The target was a NUDIX domain-containing protein from Clostridia: MVQVAFYDRAEDSVYKFAVIGAKKDGRWLLCRHGKRNTWECPGGHREAGERIEDTAKRELFEETGAETYVLHPVCAYSCMRNGGEASFGMLYFAQIESLGILPDYEIAEVKCFDELPKEREFWTYPDIQPYLIEKLDSFIEKGLAKE

The starting binder was a nanobody, numbered sequentially along its chain: QVQLQESGGGLVQAGGSLRLSCAASGSISGKYAMGWYRQAPGKEREFVAGISSSGRTNYADSVKGRFTISRDNAKNTVYLQMNSLKPEDTAVYYCAVQIYDGSGGRPRPGGIERYWGQGTQVTVSS

Here is the predicted structure of the unmutated complex.
């Protein structure tokens, strides 16, 4: 079982991954890996030499083909599996202005959704990303990002 | 070093179809993707459809289900089949080739070379 906790922020060096809640034209933009039948937010692990924001920008491009956007930091979060050590990520919100050609990586499909299904079988990370979406909805409702 | 030539544009009635072609020539090496963008008068150029070197496709929401992109790697040619055309599809359509520069085949935003054609006009009358 995975437990998720939220924090305002952490030092950049603590973050191992970035996840981006992306919207275009008022709809959620999710991606599906070629080996899966499930959907997830764009994101991935930090590579050597990156600040976590660089990771977010790189993963957003790699997984959606996004060309122009406004990126907002939202919060830090932690994931802990079966009482093990927590790992930390940074959650971003992206207002996508334009997409381009999807790069030839592991993502088979990018799709827009008006509403996100609640069923666990929809999500690649059913114990994590639905809670990230709740945070994103709150962030957007407070008017910190373009409506 | 890469030159792109679009063809297949024209005037068509709403509900009609057109097929665009774009042939790439010149020094093309490594993996590359091809795609179509369009620019209507007074608007910024926008993405329409893309196809990766492995054949994966993606589409703008406004054309999904109506347009189909395909490629012939032997001819370095990309095609755009446009069905159920609408007046709002009226634009100059540009072919693009996107060449990846990264060692190991993993493109990064700063390592991508992109080339554009001169464009072909598509006009859809109501």
């Amino acid at each position: 079982m995975v437990q998720v906790a939220f924090y305002d922020r952490a030092e950049d060096s603590v973050y191992k991954f970035a996840v981006i809640g992306a919207k275009k034209d008022g709809r959620w933009l999710l991606c599906r890996h070629g080996k899966r039948n499930t959907w997830e937010c764009p994101g991935g692990h930090r590579e050597a030499g990156e600040r976590i924001e660089d990771t977010a920008k790189r993963e957003l491009f790699e997984e959606t083909g996004a060309e122009t956007y406004v990126l907002h930091p939202v919060c830090a979060y932690s994931c802990m599996r079966n009482g093990g050590e927590a790992s930390f990520g940074m959650l971003y919100f992206a207002q996508i202005e334009s997409l381009g050609i999807l790069p030839d990586y592991e993502i088979a499909e990018v799709k827009c959704f008006d509403e996100l299904p609640k069923e666990r079988e929809f999500w690649t990370y059913p114990d994590i990303q639905p809670y990230l979406i709740e945070k994103l909805d709150s962030f957007i409702e407070k008017g910190l990002a373009k409506e | 070093q890469v030159q792109l030539q679009e063809s297949g544009g024209g005037l068509v009635q709403a509900g009609g179809s057109l097929r665009l072609s774009c042939a790439a020539s010149g020094s093309i090496s490594g993996k590359y993707a091809m795609g179509w963008y369009r620019q209507a008068p007074g608007k910024e150029r926008e993405f329409v459809a893309g196809i990766s070197s492995s054949g994966r496709t993606n589409y703008a929401d406004s054309v999904k289900g109506r347009f189909t992109i395909s490629r012939d790697n032997a001819k370095n040619t990309v095609y755009l089949q446009m069905n159920s055309l609408k007046p709002e599809d009226t634009a100059v359509y540009y072919c693009a080739v996107q060449i990846y520069d990264g060692s190991g085949g993993r493109p990064r935003p700063g390592g991508i070379e992109r080339y554009w054609g001169q464009g072909t006009q598509v006009t859809v009358s109501s």

The site centred on the target's loop from Gly100 to Tyr105, with Phe61 and several glutamates nearby. The binder's CDR2 hydrogen-bonded to that loop, its framework covered target Ile101, and its CDR3 reached Phe61 and the glutamates. Binding was never measured; all structures and outcomes here were computed.

In the first trial, phenylalanine in place of binder Asn58 gave a far inferior predicted binder. The asparagine had hydrogen-bonded to the backbone of target Gly100 and Leu102. A phenyl ring cannot do that, which may explain why no reliable binding mode emerged.

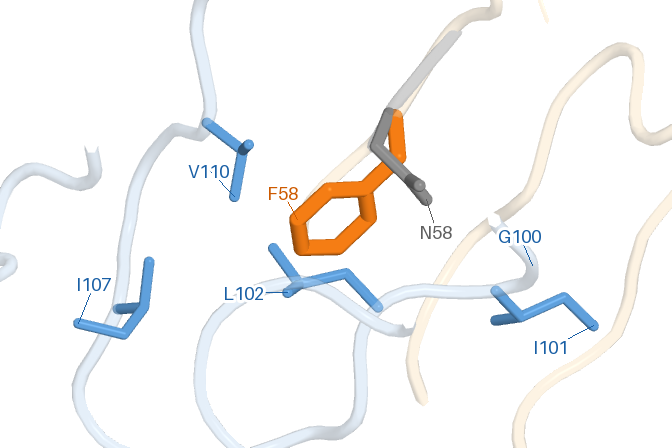
Phenylalanine (orange) in place of Asn58 (gray), overlaid on the parent pose beside target Gly100, Ile101 and Leu102 (blue). Only one of the repeated predictions is pictured each time, with dashes for its possible hydrogen bonds; the text goes by what most predictions agree on, which may be fewer bonds.

For predicted binding, alanine in place of binder Arg114 was severely detrimental. The variant could not be placed with confidence, suggesting that arginine's salt bridge to target Glu67 had been an anchor.

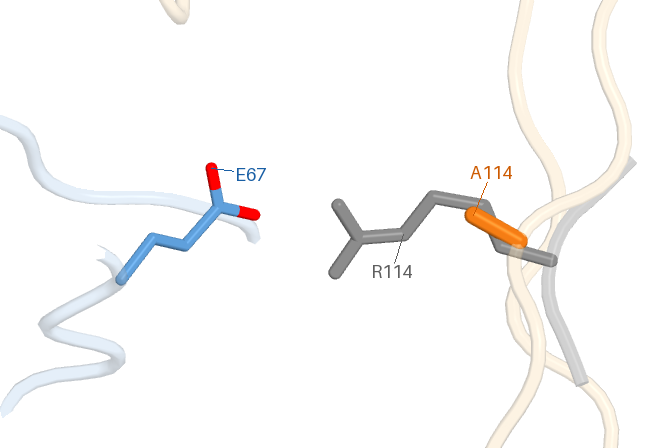
Alanine in place of Arg114, overlaid on the parent pose beside target Glu67.

For glycine, isoleucine and proline in place of binder Ser52, Asn58 and Arg108, modelled binding was far lower. The original residues had engaged target Asp104, the loop backbone and Glu47, respectively. No dependable complex remained, and no single change could be blamed.

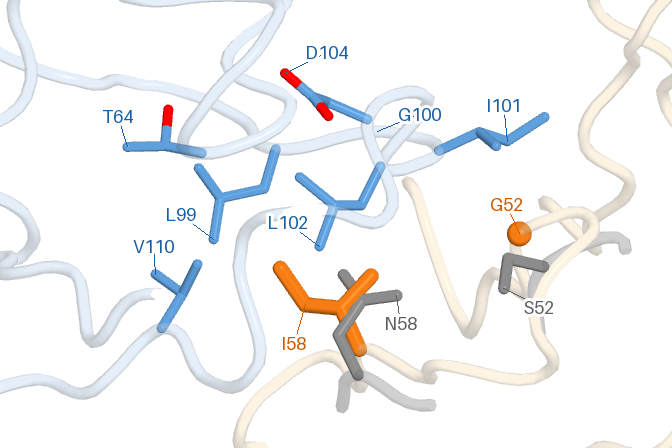
Isoleucine and glycine in place of Asn58 and Ser52, with target Gly100, Leu102 and Asp104.

Leucine in place of binder Ala96 was expected to strengthen the complex. Alanine had made no lasting contact, whereas leucine just reached target Ile101, against which binder Ala33 now rested instead of Tyr37. A snugger hydrophobic enclosure probably helped. This variant became the parent sequence, the base for further changes.

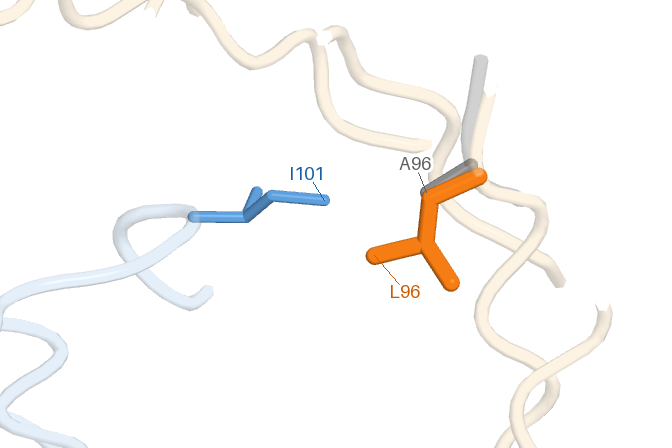
Leucine in place of Ala96, with target Ile101.

Given arginine in place of Ser53 and valines in place of Arg56, Asn58 and Gln98, the binder was predicted to bind far worse. Its position became uncertain, perhaps because valines could not reproduce the hydrogen bonds from binder Arg56 and Asn58 to the target's backbone.

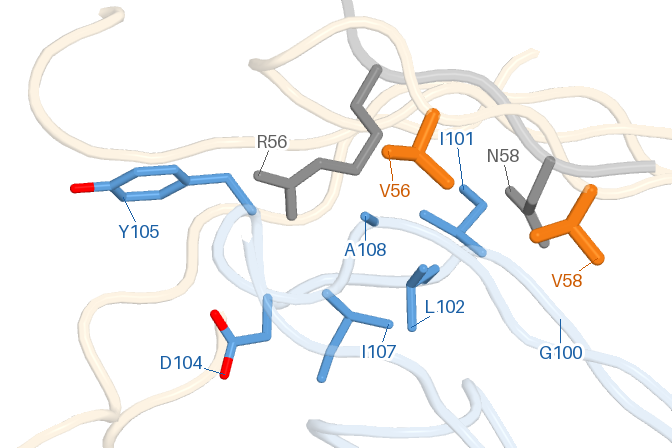
Valines in place of Arg56 and Asn58, with target Gly100, Leu102, Tyr105 and Ile107.

With tyrosine in place of Gly35, the binder was computed to be inferior. Glycine had only grazed target Ile101; tyrosine pressed against it and hydrogen-bonded to target Glu67. However, the binder shifted, its Tyr37 losing Glu67 and its Phe47 losing target Leu99. The new contacts apparently did not repay those losses.

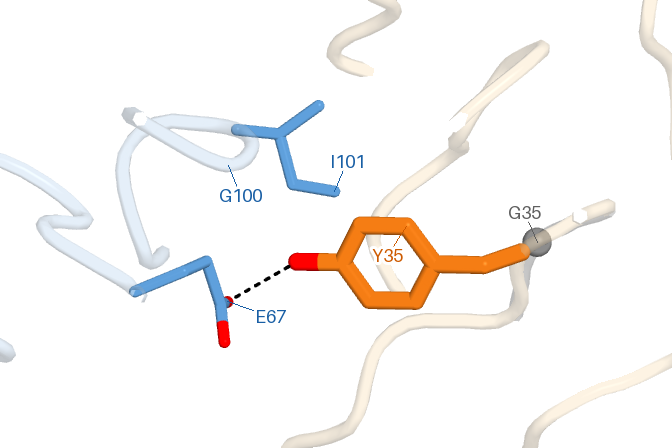
Tyrosine in place of Gly35, with the parent overlaid on the new pose beside target Glu67 and Ile101.

Valine in place of binder Gly50 was highly detrimental to predicted binding. Glycine had lain just within reach of target Ile101, and the variant found no convincing fit, suggesting little room for a branched side chain.

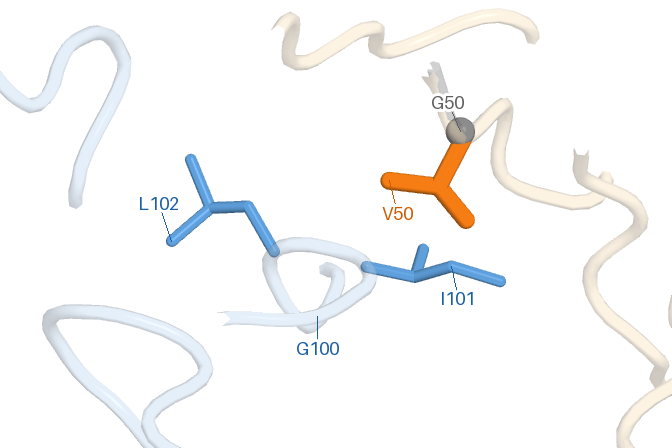
Valine in place of Gly50, overlaid on the parent pose beside target Gly100, Ile101 and Leu102.

For asparagine, leucine and aspartate in place of binder Ser54, Arg56 and Arg106, computed binding was much lower. The binder moved, and its positions 54 and 56 lost their hydrogen bonds to the target loop. Arg106's salt bridges to target Glu47 and Glu62 also vanished, and aspartate plausibly suited that acidic patch poorly.

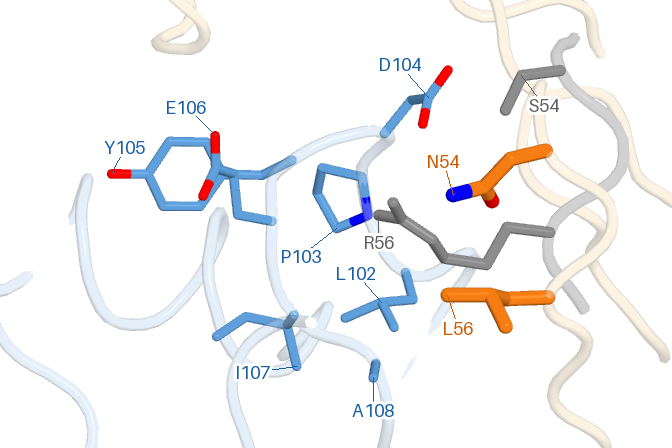
Leucine and asparagine in place of Arg56 and Ser54, with target Asp104 and Ala108.

Histidine in place of binder Pro107 was expected to leave the complex about as strong. Proline's packing against target Pro103 and Tyr105 gave way to glancing contacts with Phe61 and Tyr105. The contacts did not explain why this cost so little, and the change was not kept.

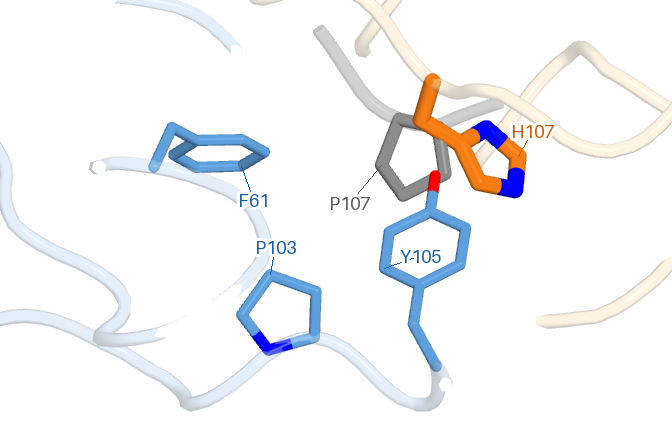
Histidine in place of Pro107, with target Phe61, Pro103 and Tyr105.

Given serine, arginine, glutamate and lysine in place of Gly35, Gly50, Leu96 and Arg114, the binder was predicted to bind much worse. No trustworthy arrangement emerged. The first three positions had bordered target Ile101, so crowding charges around that hydrophobic side chain was one possible cause.

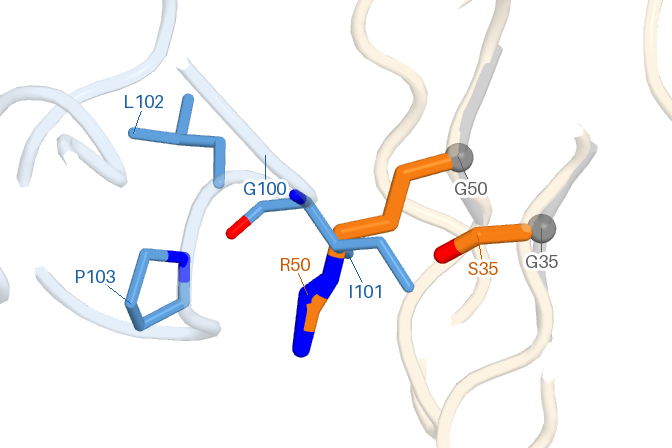
Arginine and serine in place of Gly50 and Gly35, overlaid on the parent pose around target Ile101.

With tyrosine, histidine and methionine in place of Gly35, Arg108 and Ile112, the modelled binder was far inferior and had no clear placement. The tyrosine had already been unfavourable alone. Disturbing Arg108's salt bridge to target Glu47 and Ile112's contact with target Phe61 may have added to the cost.

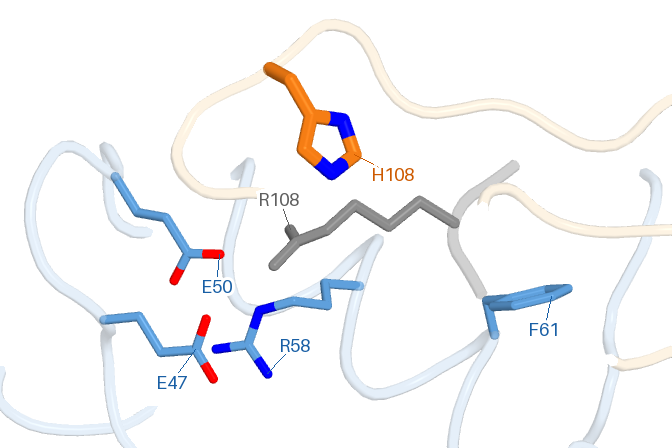
Histidine in place of Arg108, overlaid on the parent pose beside target Glu47 and Arg58.

For predicted binding, tryptophan in place of binder Gly50 was strongly detrimental. Like valine, it left no credible complex, reinforcing the inference that space beside target Ile101 was tight here.

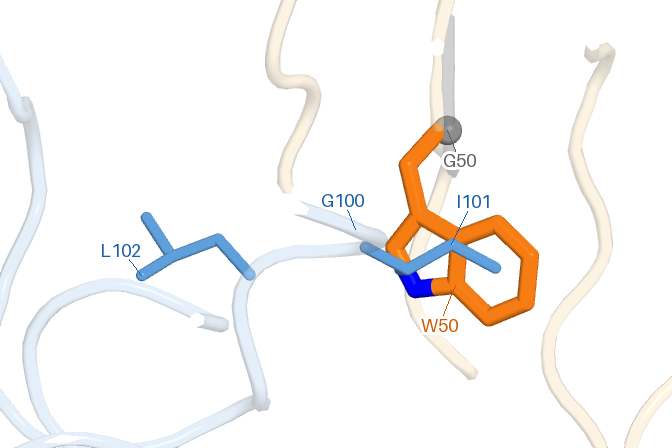
Tryptophan in place of Gly50, overlaid on the parent pose beside target Gly100, Ile101 and Leu102.

For tyrosine, aspartate, glutamine and serine in place of binder Gly35, Ser52, Ser54 and Arg56, expected binding was far lower, and the geometry was unresolved. The last three positions had all contacted target Asp104, which the new aspartate may have repelled.

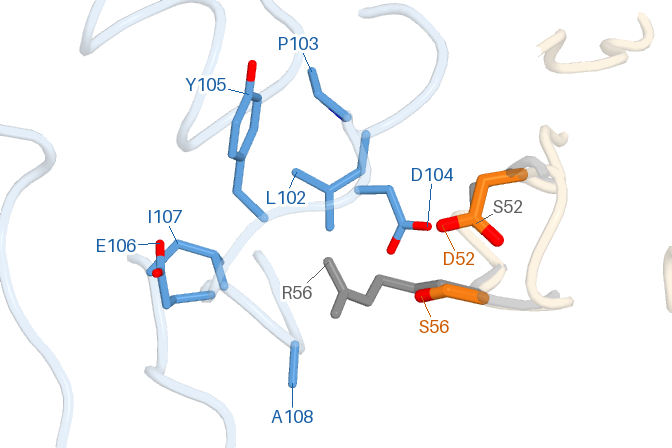
Serine and aspartate in place of Arg56 and Ser52, overlaid on the parent pose beside target Asp104 and Tyr105.

Threonines in place of binder Ser53 and Ser54, with tyrosine in place of Ile112, were expected to strengthen the complex. Thr53 hydrogen-bonded to target Asp104, which serine had only brushed, while Thr54 retained its position's bonds to Asp104 and added packing. Tyr112 lay against target Phe61, as isoleucine had. A closer grip on Asp104 may have contributed, though no change was isolated. All three entered the parent sequence.

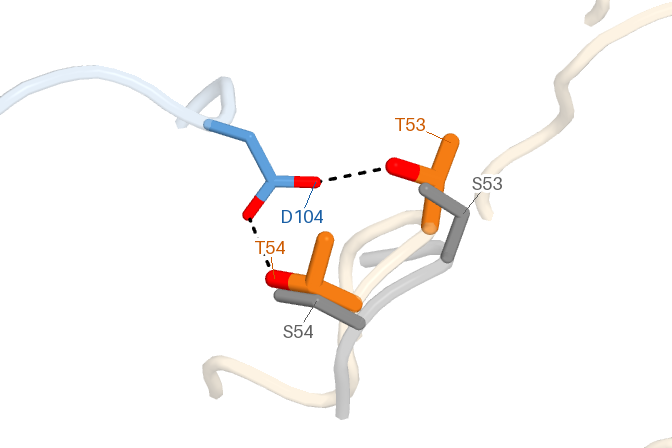
Threonines in place of Ser53 and Ser54, with target Asp104.

Given valine in place of Thr54, the binder was predicted to bind worse. Valine resembles threonine in shape but lacks its hydroxyl, and the hydrogen bonds to target Asp104 disappeared. That pointed to the hydroxyl as the useful feature.

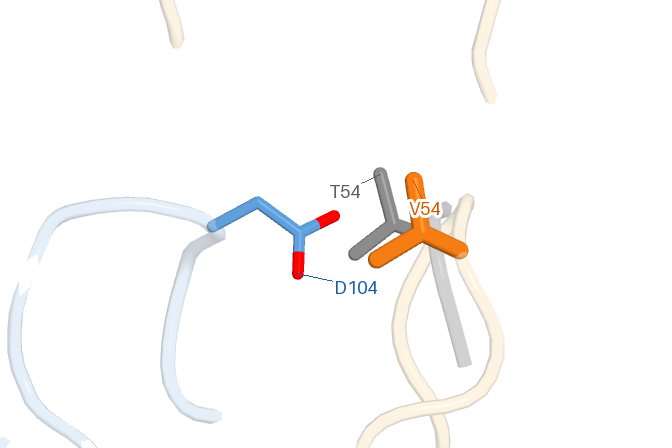
Valine in place of Thr54, with target Asp104.

With valine, phenylalanine and lysine in place of Arg56, Tyr100 and Glu113, the binder was computed to be far inferior. Val56 gave up arginine's bonds to the backbone of target Tyr105 and Ile107, and Phe100 merely skimmed target Asp104. Neither residue at binder position 113 made a persistent contact.

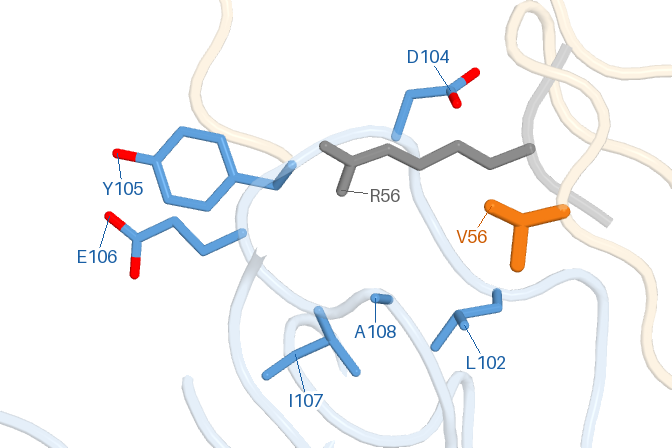
Valine in place of Arg56, with target Tyr105, Ile107 and Ala108.

Serine, valine, phenylalanine and methionine in place of binder Thr53, Arg56, Tyr100 and Gly102 were together beneficial for predicted binding, and were kept. Phe100 nestled against target Phe61, Ile101 and Pro103, where the parent's tyrosine had made no stable contact. Binder Lys64 and Arg106 gained salt bridges to target Glu109 and Glu59, although Ser53 let go of target Asp104.

Val56 and Phe100 had also appeared in the preceding trial, so their effect seemed to depend on the accompanying changes. Binder Met102 had no consistent target contact, and the contacts did not reveal why the phenylalanine settled differently.

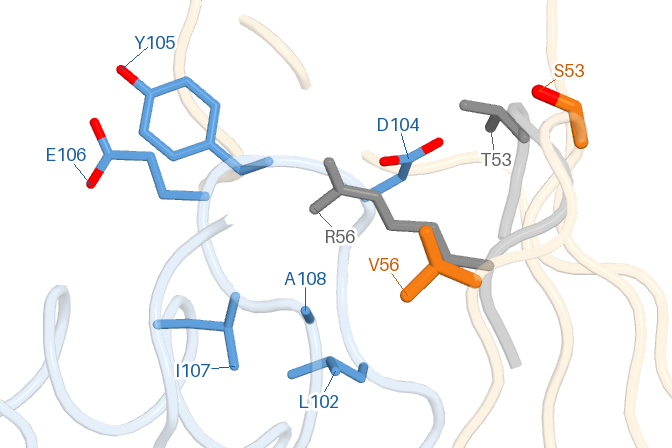
Valine and serine in place of Arg56 and Thr53, with target Leu102, Asp104, Ile107 and Ala108.

That variant was the best overall, predicted to bind far better than the starting nanobody: QVQLQESGGGLVQAGGSLRLSCAASGSISGKYAMGWYRQAPGKEREFVAGISSTGVTNYADSVKGRFTISRDNAKNTVYLQMNSLKPEDTAVYYCLVQIFDMSGGRPRPGGYERYWGQGTQVTVSS

It carried Thr54, Val56, Leu96, Phe100, Met102 and Tyr112, with position 53 back to serine.

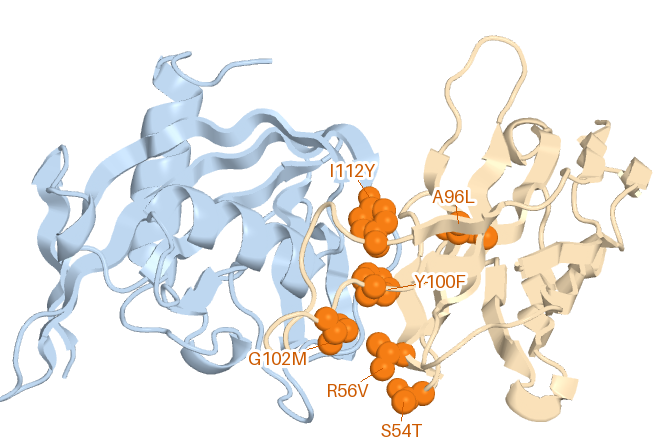
The final complex, with the target pale blue, the binder pale orange and side chains differing from the start as orange spheres.

Overall, the predictions favoured hydrophobic cover for target Ile101, supplied by binder Ala33, Phe47, Leu96 and Phe100, and for target Phe61, supplied by binder Phe100, Pro109 and Tyr112. Among these, only Leu96 was shown to help by itself. Along the target loop they favoured hydrogen bonding, with asparagine at binder position 58 for the backbone and a small hydroxyl side chain at 54 for Asp104. Binder arginines at 106, 108 and 114 matched the target's glutamates, with the clearest evidence for Arg114.

The predictions argued against bulk at binder Gly35 and Gly50, nonpolar replacements at 54 and 58, and loss of the charge at 114. Less certainly, because those changes came in groups, they also disfavoured charges around target Ile101 and acidic side chains facing the target's own acidic residues.